Single mutants of a three-helix minibinder against a peptidoglycan-binding protein

The target is a peptidoglycan-binding protein from Streptomyces, possibly one domain of the full protein.

Target sequence: MAYSAASDRSACVNQVGTRVYRPSSDVQTLKIPNVLLRQGNTGACVRYAQVLLSSHLGAPGPGFVDGIFGPTTRTYVQRFQRNAGLSVDGVVGPNTWYWLMTIN

Starting minibinder, the first incumbent: MSKWEKMLEELEELEKELKKEVKKNGSASTKDKLYIAKRMKRVVKRNMKNYPDEFEEAKSTFKKMVRRIKS

Co-folded model of the target and the binder:
Amino acid sequence: MAYSAASDRSACVNQVGTRVYRPSSDVQTLKIPNVLLRQGNTGACVRYAQVLLSSHLGAPGPGFVDGIFGPTTRTYVQRFQRNAGLSVDGVVGPNTWYWLMTIN
Amino acid sequence: MSKWEKMLEELEELEKELKKEVKKNGSASTKDKLYIAKRMKRVVKRNMKNYPDEFEEAKSTFKKMVRRIKS
Repeated sequence: MAYSAASDRSACVNQVGTRVYRPSSDVQTLKIPNVLLRQGNTGACVRYAQVLLSSHLGAPGPGFVDGIFGPTTRTYVQRFQRNAGLSVDGVVGPNTWYWLMTIN
Repeated sequence: MSKWEKMLEELEELEKELKKEVKKNGSASTKDKLYIAKRMKRVVKRNMKNYPDEFEEAKSTFKKMVRRIKS
């Protein structure tokens, strides 16, 4: 089942704000959440990242989108990073946000 | 032909068409799509080599990429 990303995006960016970003001068800019996520983080931006990851990879089961960045979320970030040609570090930084959001 | 090779073939065709469009009309949107196609072609080649058994995990991301390029 597809998740609606719009309300989770709003909840995230209302907390942390956005920054204008592009990973290369050859692509268009995007407003991305002004936050870096890693294992141990919780909250609306983690939930939003989990929705985006589910869209790309399929959720591993009910309860994945829970706003808690645990080991499973880290694994899924790493899988997405591999598929998007990013550094596979399990951290949702500006490049990972950009590609999660722009190829959706 | 493998699933990886089929995806690479599709991206090569899209890149070819986008190169023609950039030559004729080099809009920012068309240049952005060409960059994405070239980038994803490199990713597919890398993953074919390094993760040959993991196409199914990547498939949805690549399909979204193609949809983004064609939009």

All structures and binding effects given here are computed, and none should be taken as a laboratory measurement.

Classify the Lys64 to Leu mutation, in helix 3 of the binder, as affinity-enhancing, affinity-reducing or neutral toward the target. Result: predicted to be affinity-reducing, by a plain margin, so the starting design remains the incumbent. Lys64 hydrogen-bonds to the target's Ser55 and lies against Ser55, His56, Ile103 and Asn104. Leu64 keeps only the contact with His56. Nearby, the binder's Ser60 loses its hydrogen bond to the backbone of Ser55, while Thr61 gains one to the backbone of His56. A likely reason is that leucine has no polar group to replace the lysine's bond to Ser55.

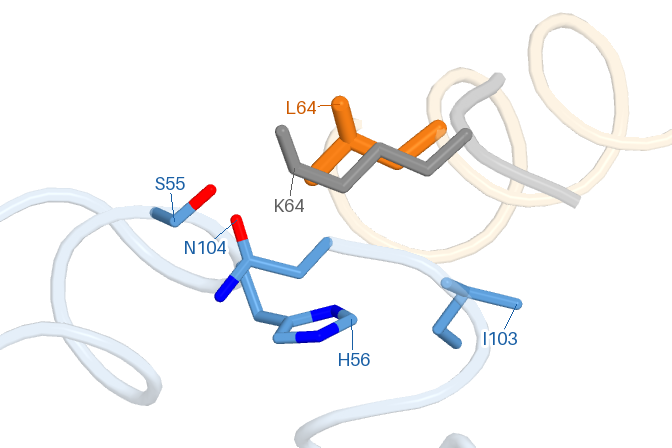
Close-up of Lys64 to Leu, with the old side chain in gray, the new one in orange and target residues Ser55, His56, Ile103 and Asn104 in blue. Each close-up shows one of several predicted models, with close polar atoms joined by dashes; a bond that most other predictions lack is treated as absent in the text.

If the binder carried Ser60 to Gly, also in helix 3, would its predicted binding to the target get stronger? Result: yes, it is predicted to get plainly stronger, and this mutant becomes the incumbent. Ser60 uses its side chain to hydrogen-bond to the backbone of the target's Ser55. Gly60 gives that up and makes only faint contact with His56. Elsewhere the binder's Val43 now rests on Asn83 and its Met65 on Trp99. Losing a bond yet gaining overall is surprising; perhaps the smaller residue lets the surfaces settle closer, with the new contacts outweighing the lost one.

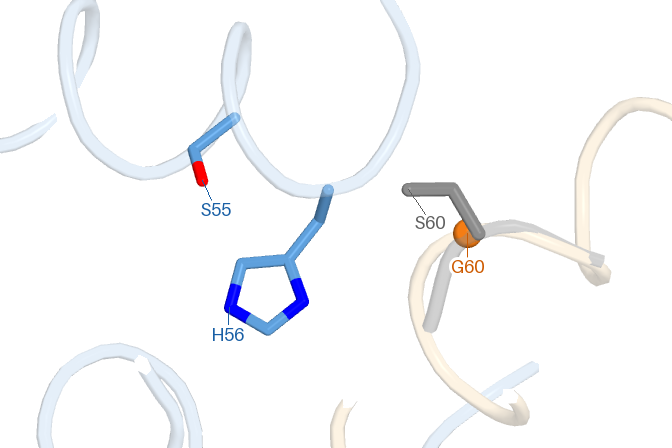
Close-up of Ser60 to Gly, shown with target residues Ser55 and His56.

True or false: Asn47 to Glu, in helix 2, would cost the binder some of its predicted binding to the target. Result: true; the predicted loss is large, and the Gly60 design stays the incumbent. Asn47 only grazes the target's Arg82 and Asn83. Glu47 packs against Arg82 and forms a salt bridge with it, which looks like a gain. However, the binder's Glu57 loses its own salt bridge to Arg82, and Asp32 loses its contact with Gln28, including a hydrogen bond to that residue's backbone. The new acid may simply compete for an arginine that is already paired, though that hardly accounts for the changes around Asp32.

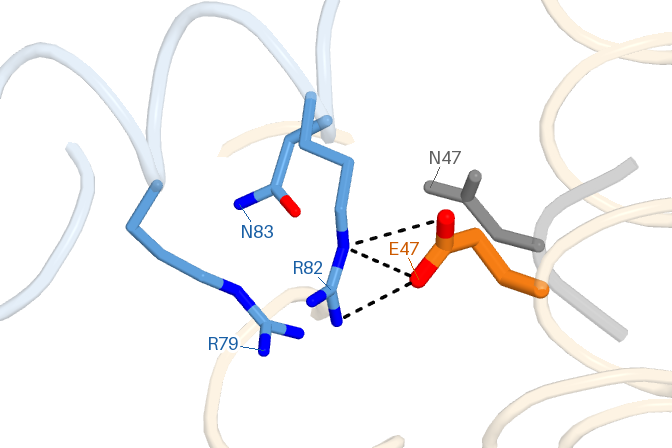
Close-up of Asn47 to Glu, shown with target residues Arg79, Arg82 and Asn83.

Indicate whether Asp32 to Thr, in helix 2, raises, lowers or preserves predicted binding to the target. Result: it lowers it, by a large predicted margin, and the incumbent is unchanged. Asp32 packs against the target's Val27 and Gln28 and hydrogen-bonds to the backbone of Gln28. Thr32 keeps that bond and the contact with Val27 but loses the packing on Gln28. The binder's Glu57 also comes away from the side of Arg79. Threonine lacks aspartate's negative charge, which may matter here, but the listed contacts alone seem too little changed to explain so large a drop.

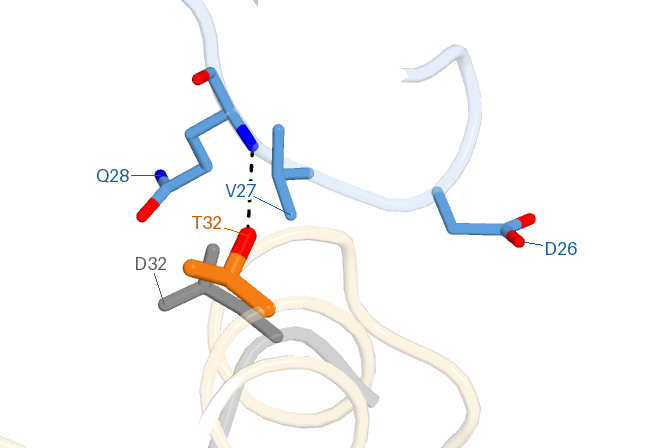
Close-up of Asp32 to Thr, shown with target residues Asp26, Val27 and Gln28.

If Asp32 to Ser were the only difference from the incumbent, would predicted binding remain the same? Result: no, it is predicted to decrease, plainly but less than with threonine, so Asp32 stays. Ser32 has only light contact with the target's Asp26, Val27 and Gln28, and the hydrogen bond to the backbone of Gln28 is gone. The binder's Met65 moves from Trp99 to Ala84. Serine is smaller than aspartate and uncharged, which fits the loss. Why it fares better than threonine, which keeps more contact, the contacts do not show.

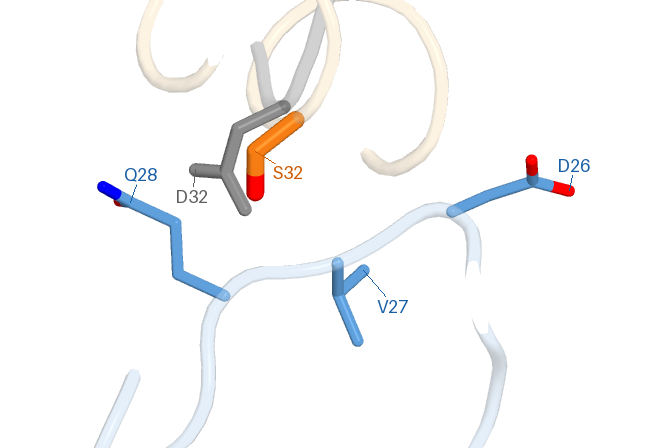
Close-up of Asp32 to Ser, shown with target residues Asp26, Val27 and Gln28.

Is the Val43 to Met mutant, changed in helix 2, predicted to bind the target more tightly or more loosely than the incumbent? Result: more loosely, and by a wide margin, so valine is kept. Val43 sits against the target's Asn83. The model cannot place Met43 with confidence, so no reliable contact replaces it. The longer, more flexible methionine may not fit where the compact valine does.

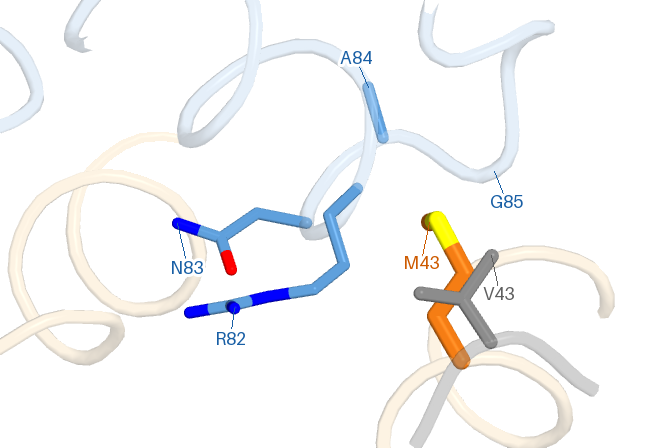
Close-up of Val43 to Met, shown with target residues Arg82, Asn83, Ala84 and Gly85.

Classify the Gly60 to His mutation, at the helix 3 position that was serine in the starting design, as affinity-enhancing, affinity-reducing or neutral. Result: predicted to be affinity-reducing, to a plain degree, and Gly60 remains in the incumbent. Gly60 makes only faint contact with the target's His56, whereas His60 packs firmly against it. The added contact therefore does not explain the loss. Since glycine is also predicted to beat serine here, the position may favor having no side chain at all.

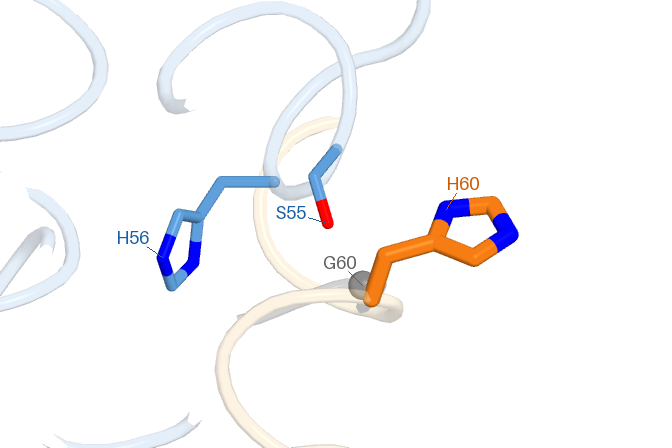
Close-up of Gly60 to His, shown with target residues Ser55 and His56.

If the binder carried Phe62 to Val, in helix 3, would its predicted binding get stronger? Result: no, it is predicted to weaken greatly, and the incumbent keeps its phenylalanine. Phe62 has just a slight contact with the target's Asn83, and Val62 has no lasting contact with the target. So small a change at the interface cannot account for so large a loss. Valine is much smaller than phenylalanine, so the missing bulk may matter within the binder itself, but the contacts do not settle this.

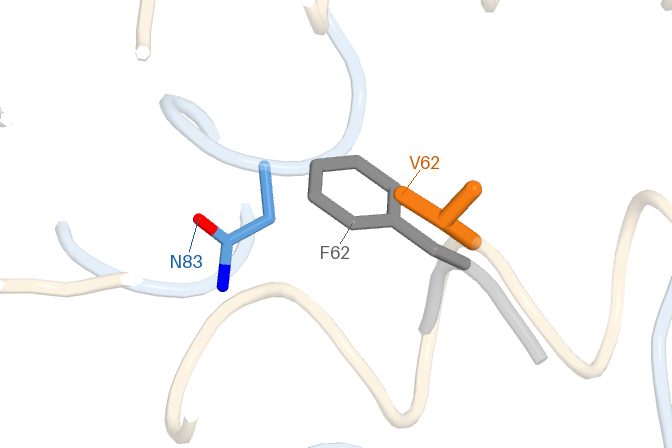
Close-up of Phe62 to Val, shown with target residue Asn83.

True or false: Lys64 to Tyr would cost the binder some of its predicted binding to the target. Result: true, and the predicted cost is large; Lys64 stays in the incumbent. Lys64 hydrogen-bonds to the target's Ser55 and packs against Ser55, His56 and Ile103. Tyr64 has no reliably modelled position, so none of these contacts is dependably replaced. Tyrosine can form hydrogen bonds, but it is bulkier and more rigid than lysine and may not fit the same space.

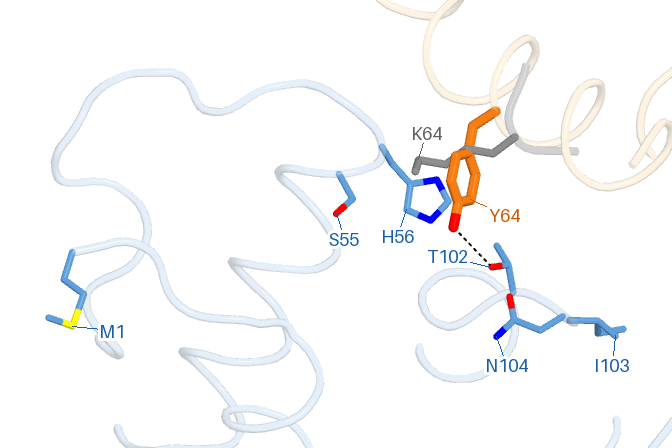
Close-up of Lys64 to Tyr, shown with target residues Met1, Ser55, His56, Thr102, Ile103 and Asn104.

Indicate whether Ala58 to Gln, in helix 3, raises, lowers or preserves predicted binding. Result: it lowers it plainly, and the incumbent stands. Both Ala58 and Gln58 pack against the target's Asn83, so the difference lies around them. The binder's Val43 leaves Asn83 for Ala84 and Gly85, and Thr61 loses its hydrogen bond to His56. Glutamine's extra length may push these neighbors out of place.

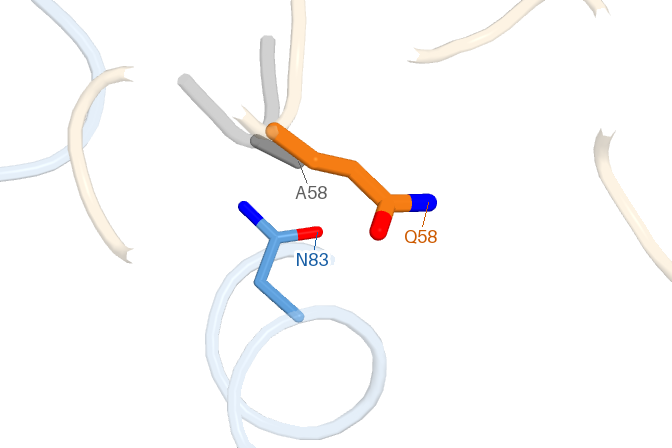
Close-up of Ala58 to Gln, shown with target residue Asn83.

If Tyr35 to Glu, in helix 2, were the only difference from the incumbent, would predicted binding remain the same? Result: no, it is predicted to decrease greatly, so Tyr35 is retained. Tyr35 lies against four target residues: Ser24, Asp26, Val27 and Trp99. Glu35 cannot be placed confidently, and that broad contact is lost. A charged side chain is probably a poor substitute for an aromatic ring beside Val27 and Trp99.

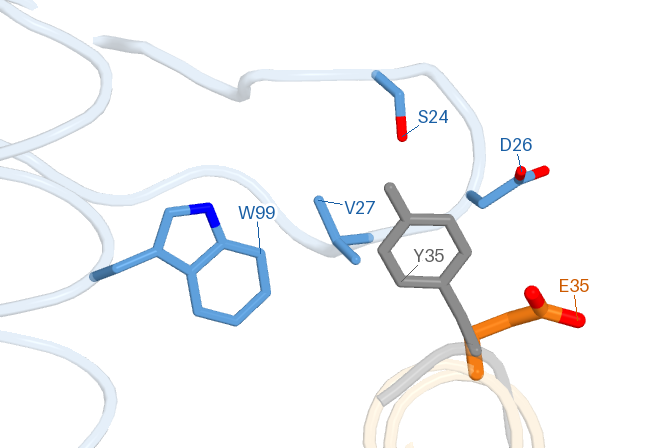
Close-up of Tyr35 to Glu, shown with target residues Ser24, Asp26, Val27 and Trp99.

Is the Arg67 to Leu mutant, changed near the end of helix 3, predicted to bind the target more tightly or more loosely than the incumbent? Result: more tightly, by a plain margin, and it becomes the incumbent, carrying Gly60 and Leu67. Arg67 brushes the target's Asn104, while Leu67 brushes Ile103 instead. The neighboring Arg68 of the binder now packs against Ile103 too. A nonpolar leucine plausibly suits Ile103 better than a charged arginine, although the direct contact is slight.

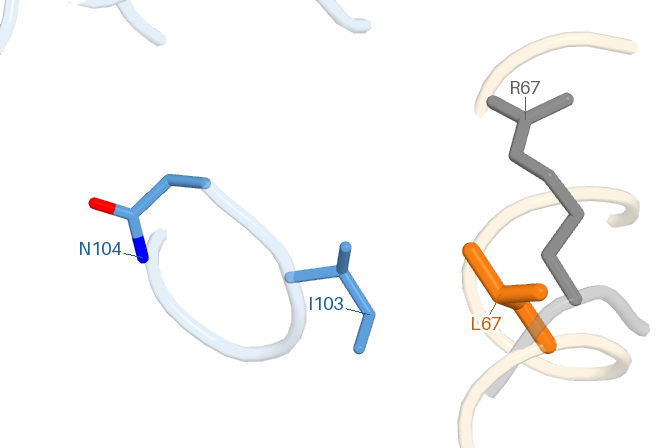
Close-up of Arg67 to Leu, shown with target residues Ile103 and Asn104.

With Leu67 in place, classify Lys64 to Leu as affinity-enhancing, affinity-reducing or neutral. Result: again predicted to be plainly affinity-reducing, so Lys64 stays in the incumbent. Lys64 now hydrogen-bonds to the target's Ser55 and packs against Ser55 and His56. Leu64 packs against His56 and Ile103 but loses Ser55, and the binder's Arg68 loses its contact with Ile103. As before, the missing polar bond to Ser55 is the likeliest reason, and nonpolar contact with Ile103 does not make up for it.

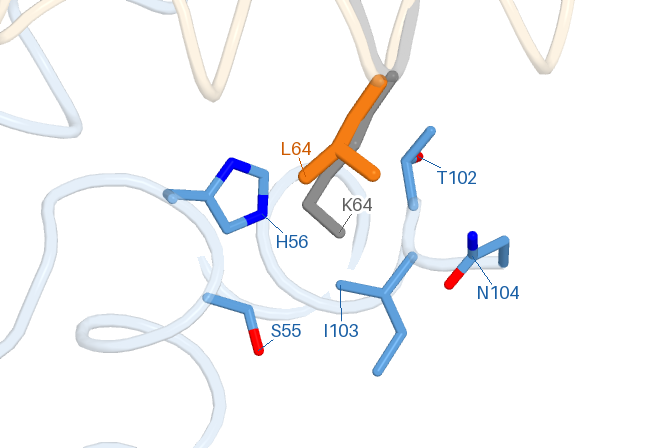
Close-up of Lys64 to Leu in the Leu67 design, shown with target residues Ser55, His56, Thr102, Ile103 and Asn104.

If the present incumbent carried Asp32 to Thr, would its predicted binding get stronger? Result: no, it is predicted to weaken greatly, as it did before Leu67 was introduced, and Asp32 is kept. Asp32 now has a backbone-to-backbone hydrogen bond with the target's Asp26, besides its contacts with Val27 and Gln28. Thr32 loses the bond with Asp26 and the packing on Gln28, but still bonds to the backbone of Gln28. Farther off, the binder's Asn47 and Glu57 lose contacts with Arg82, and Glu57 also leaves Arg79. Loss of aspartate's charge remains a possible cause, but the distant changes are not explained.

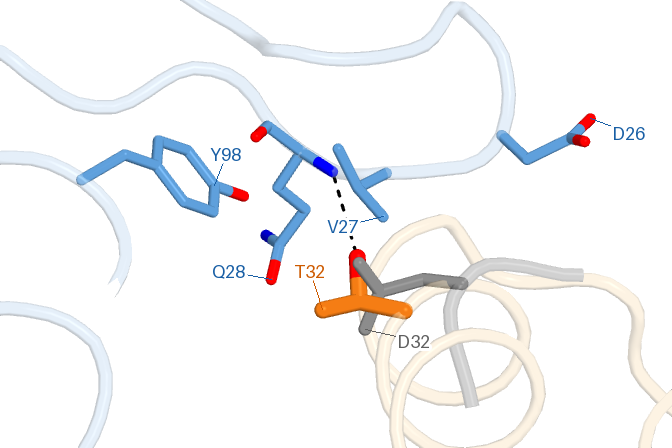
Close-up of Asp32 to Thr in the Leu67 design, shown with target residues Asp26, Val27, Gln28 and Tyr98.

True or false: Met40 to Phe, in helix 2, would cost the binder some of its predicted binding. Result: false; it is predicted to gain binding plainly, and the design with Phe40, Gly60 and Leu67 becomes the incumbent. Met40 only skims the target's Asn83. Phe40 packs against Ala84 and Trp99. A flat aromatic ring is well suited to lying against a tryptophan and a small alanine, which probably accounts for the gain.

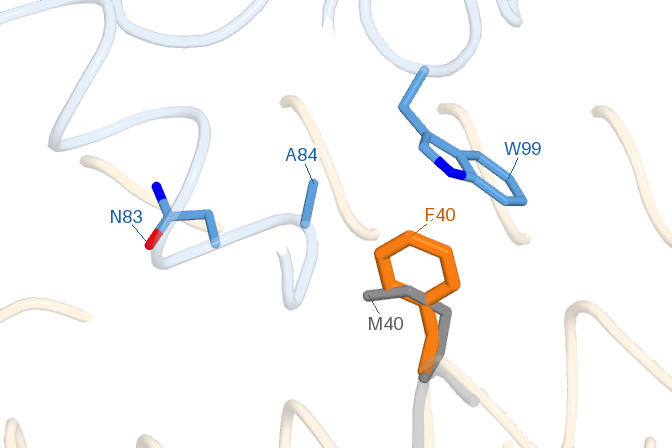
Close-up of Met40 to Phe, shown with target residues Asn83, Ala84 and Trp99.

Indicate whether Glu54 to Lys, in the loop before helix 3, raises, lowers or preserves predicted binding. Result: it lowers it plainly, and the incumbent keeps Glu54. Glu54 forms a salt bridge with the target's Arg82, whereas Lys54 makes no stable contact. Other binder residues shift as well: Met65 leaves Trp99 and Thr102, Arg68 loses its hydrogen bond to Tyr98, and Val43 picks up Ala84 and Gly85. The simplest inference is charge: a positive lysine should repel the arginine that glutamate attracts.

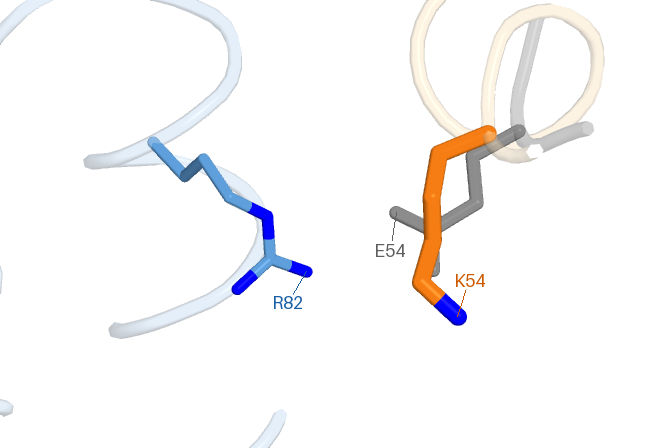
Close-up of Glu54 to Lys, shown with target residue Arg82.

If Tyr51 to Phe, in the same loop, were the only difference from the incumbent, would predicted binding remain the same? Result: yes, it is predicted to stay about the same, and the incumbent is left as it is, with Tyr51. Both Tyr51 and Phe51 pack against the target's Arg82. The two differ only by a hydroxyl group, so the ring is probably what matters here.

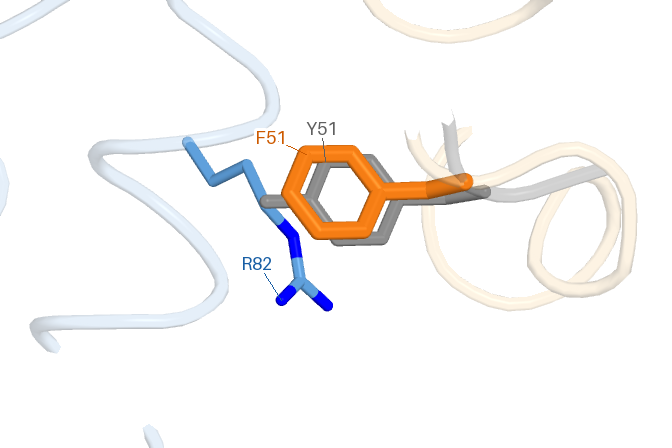
Close-up of Tyr51 to Phe, shown with target residue Arg82.

Is the Arg68 to Leu mutant, changed near the end of helix 3, predicted to bind the target more tightly or more loosely than the incumbent? Result: more loosely, and by a large margin, so Arg68 is kept. Arg68 hydrogen-bonds to the target's Tyr98 and Thr102. Leu68 packs against Thr102 and Ile103 instead, and the binder's Met65 loses Trp99 and Thr102. Leucine cannot form the arginine's polar bonds, and its nonpolar contacts do not seem to compensate.

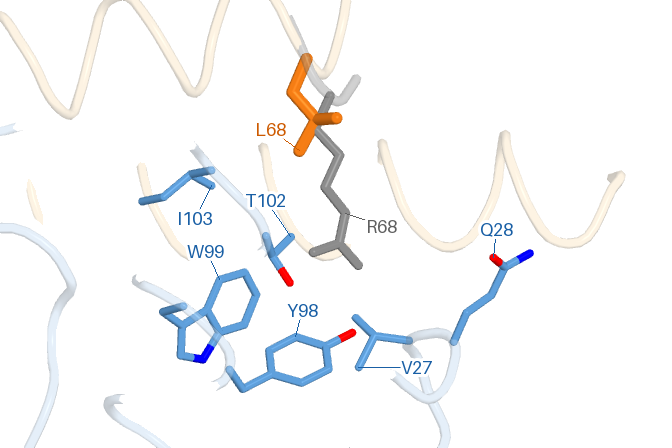
Close-up of Arg68 to Leu, shown with target residues Val27, Gln28, Trp99, Tyr98, Thr102 and Ile103.

The overall best is the last incumbent, which differs from the start by Met40 to Phe, Ser60 to Gly and Arg67 to Leu and is predicted to bind far better: MSKWEKMLEELEELEKELKKEVKKNGSASTKDKLYIAKRFKRVVKRNMKNYPDEFEEAKGTFKKMVLRIKS

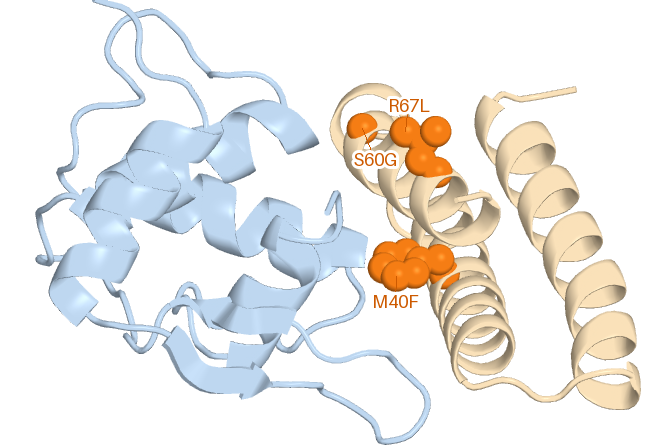
The whole final complex, with the target in pale blue, the binder in pale orange and the side chains that differ from the start as orange spheres.

Taken together, the predictions favor a binder that matches each part of this target with a different kind of side chain. Around the target's Trp99, they favor aromatic rings: Tyr35, which also covers Ser24, Asp26 and Val27, and Phe40, which also reaches Ala84. Glutamate at 35 is to be avoided. At Arg82, they favor an acid at 54 and an aromatic ring at 51, where tyrosine and phenylalanine serve about equally. Lysine at 54 is disfavored, and so is a further acid at 47, even though it pairs with Arg82.

Beside Val27 and Gln28, aspartate at 32 is favored over both threonine and serine, though the contacts only partly explain why. Along helix 3, Lys64 and Arg68 should stay polar and able to reach Ser55, Tyr98 and Thr102; leucine is disfavored at both, and tyrosine at 64. Leucine is favored at 67, on the edge near Ile103, so a nonpolar residue helps there but not at its neighbors.

Near His56 and Asn83, small residues are favored: glycine at 60, alanine at 58 and valine at 43. Larger replacements at these positions are predicted to weaken binding, even when they touch the target more. Phe62 is also worth keeping, for reasons its faint contact does not reveal. The broader lesson is that an added contact is not always a gain: it has to suit its surroundings without disturbing the contacts already there.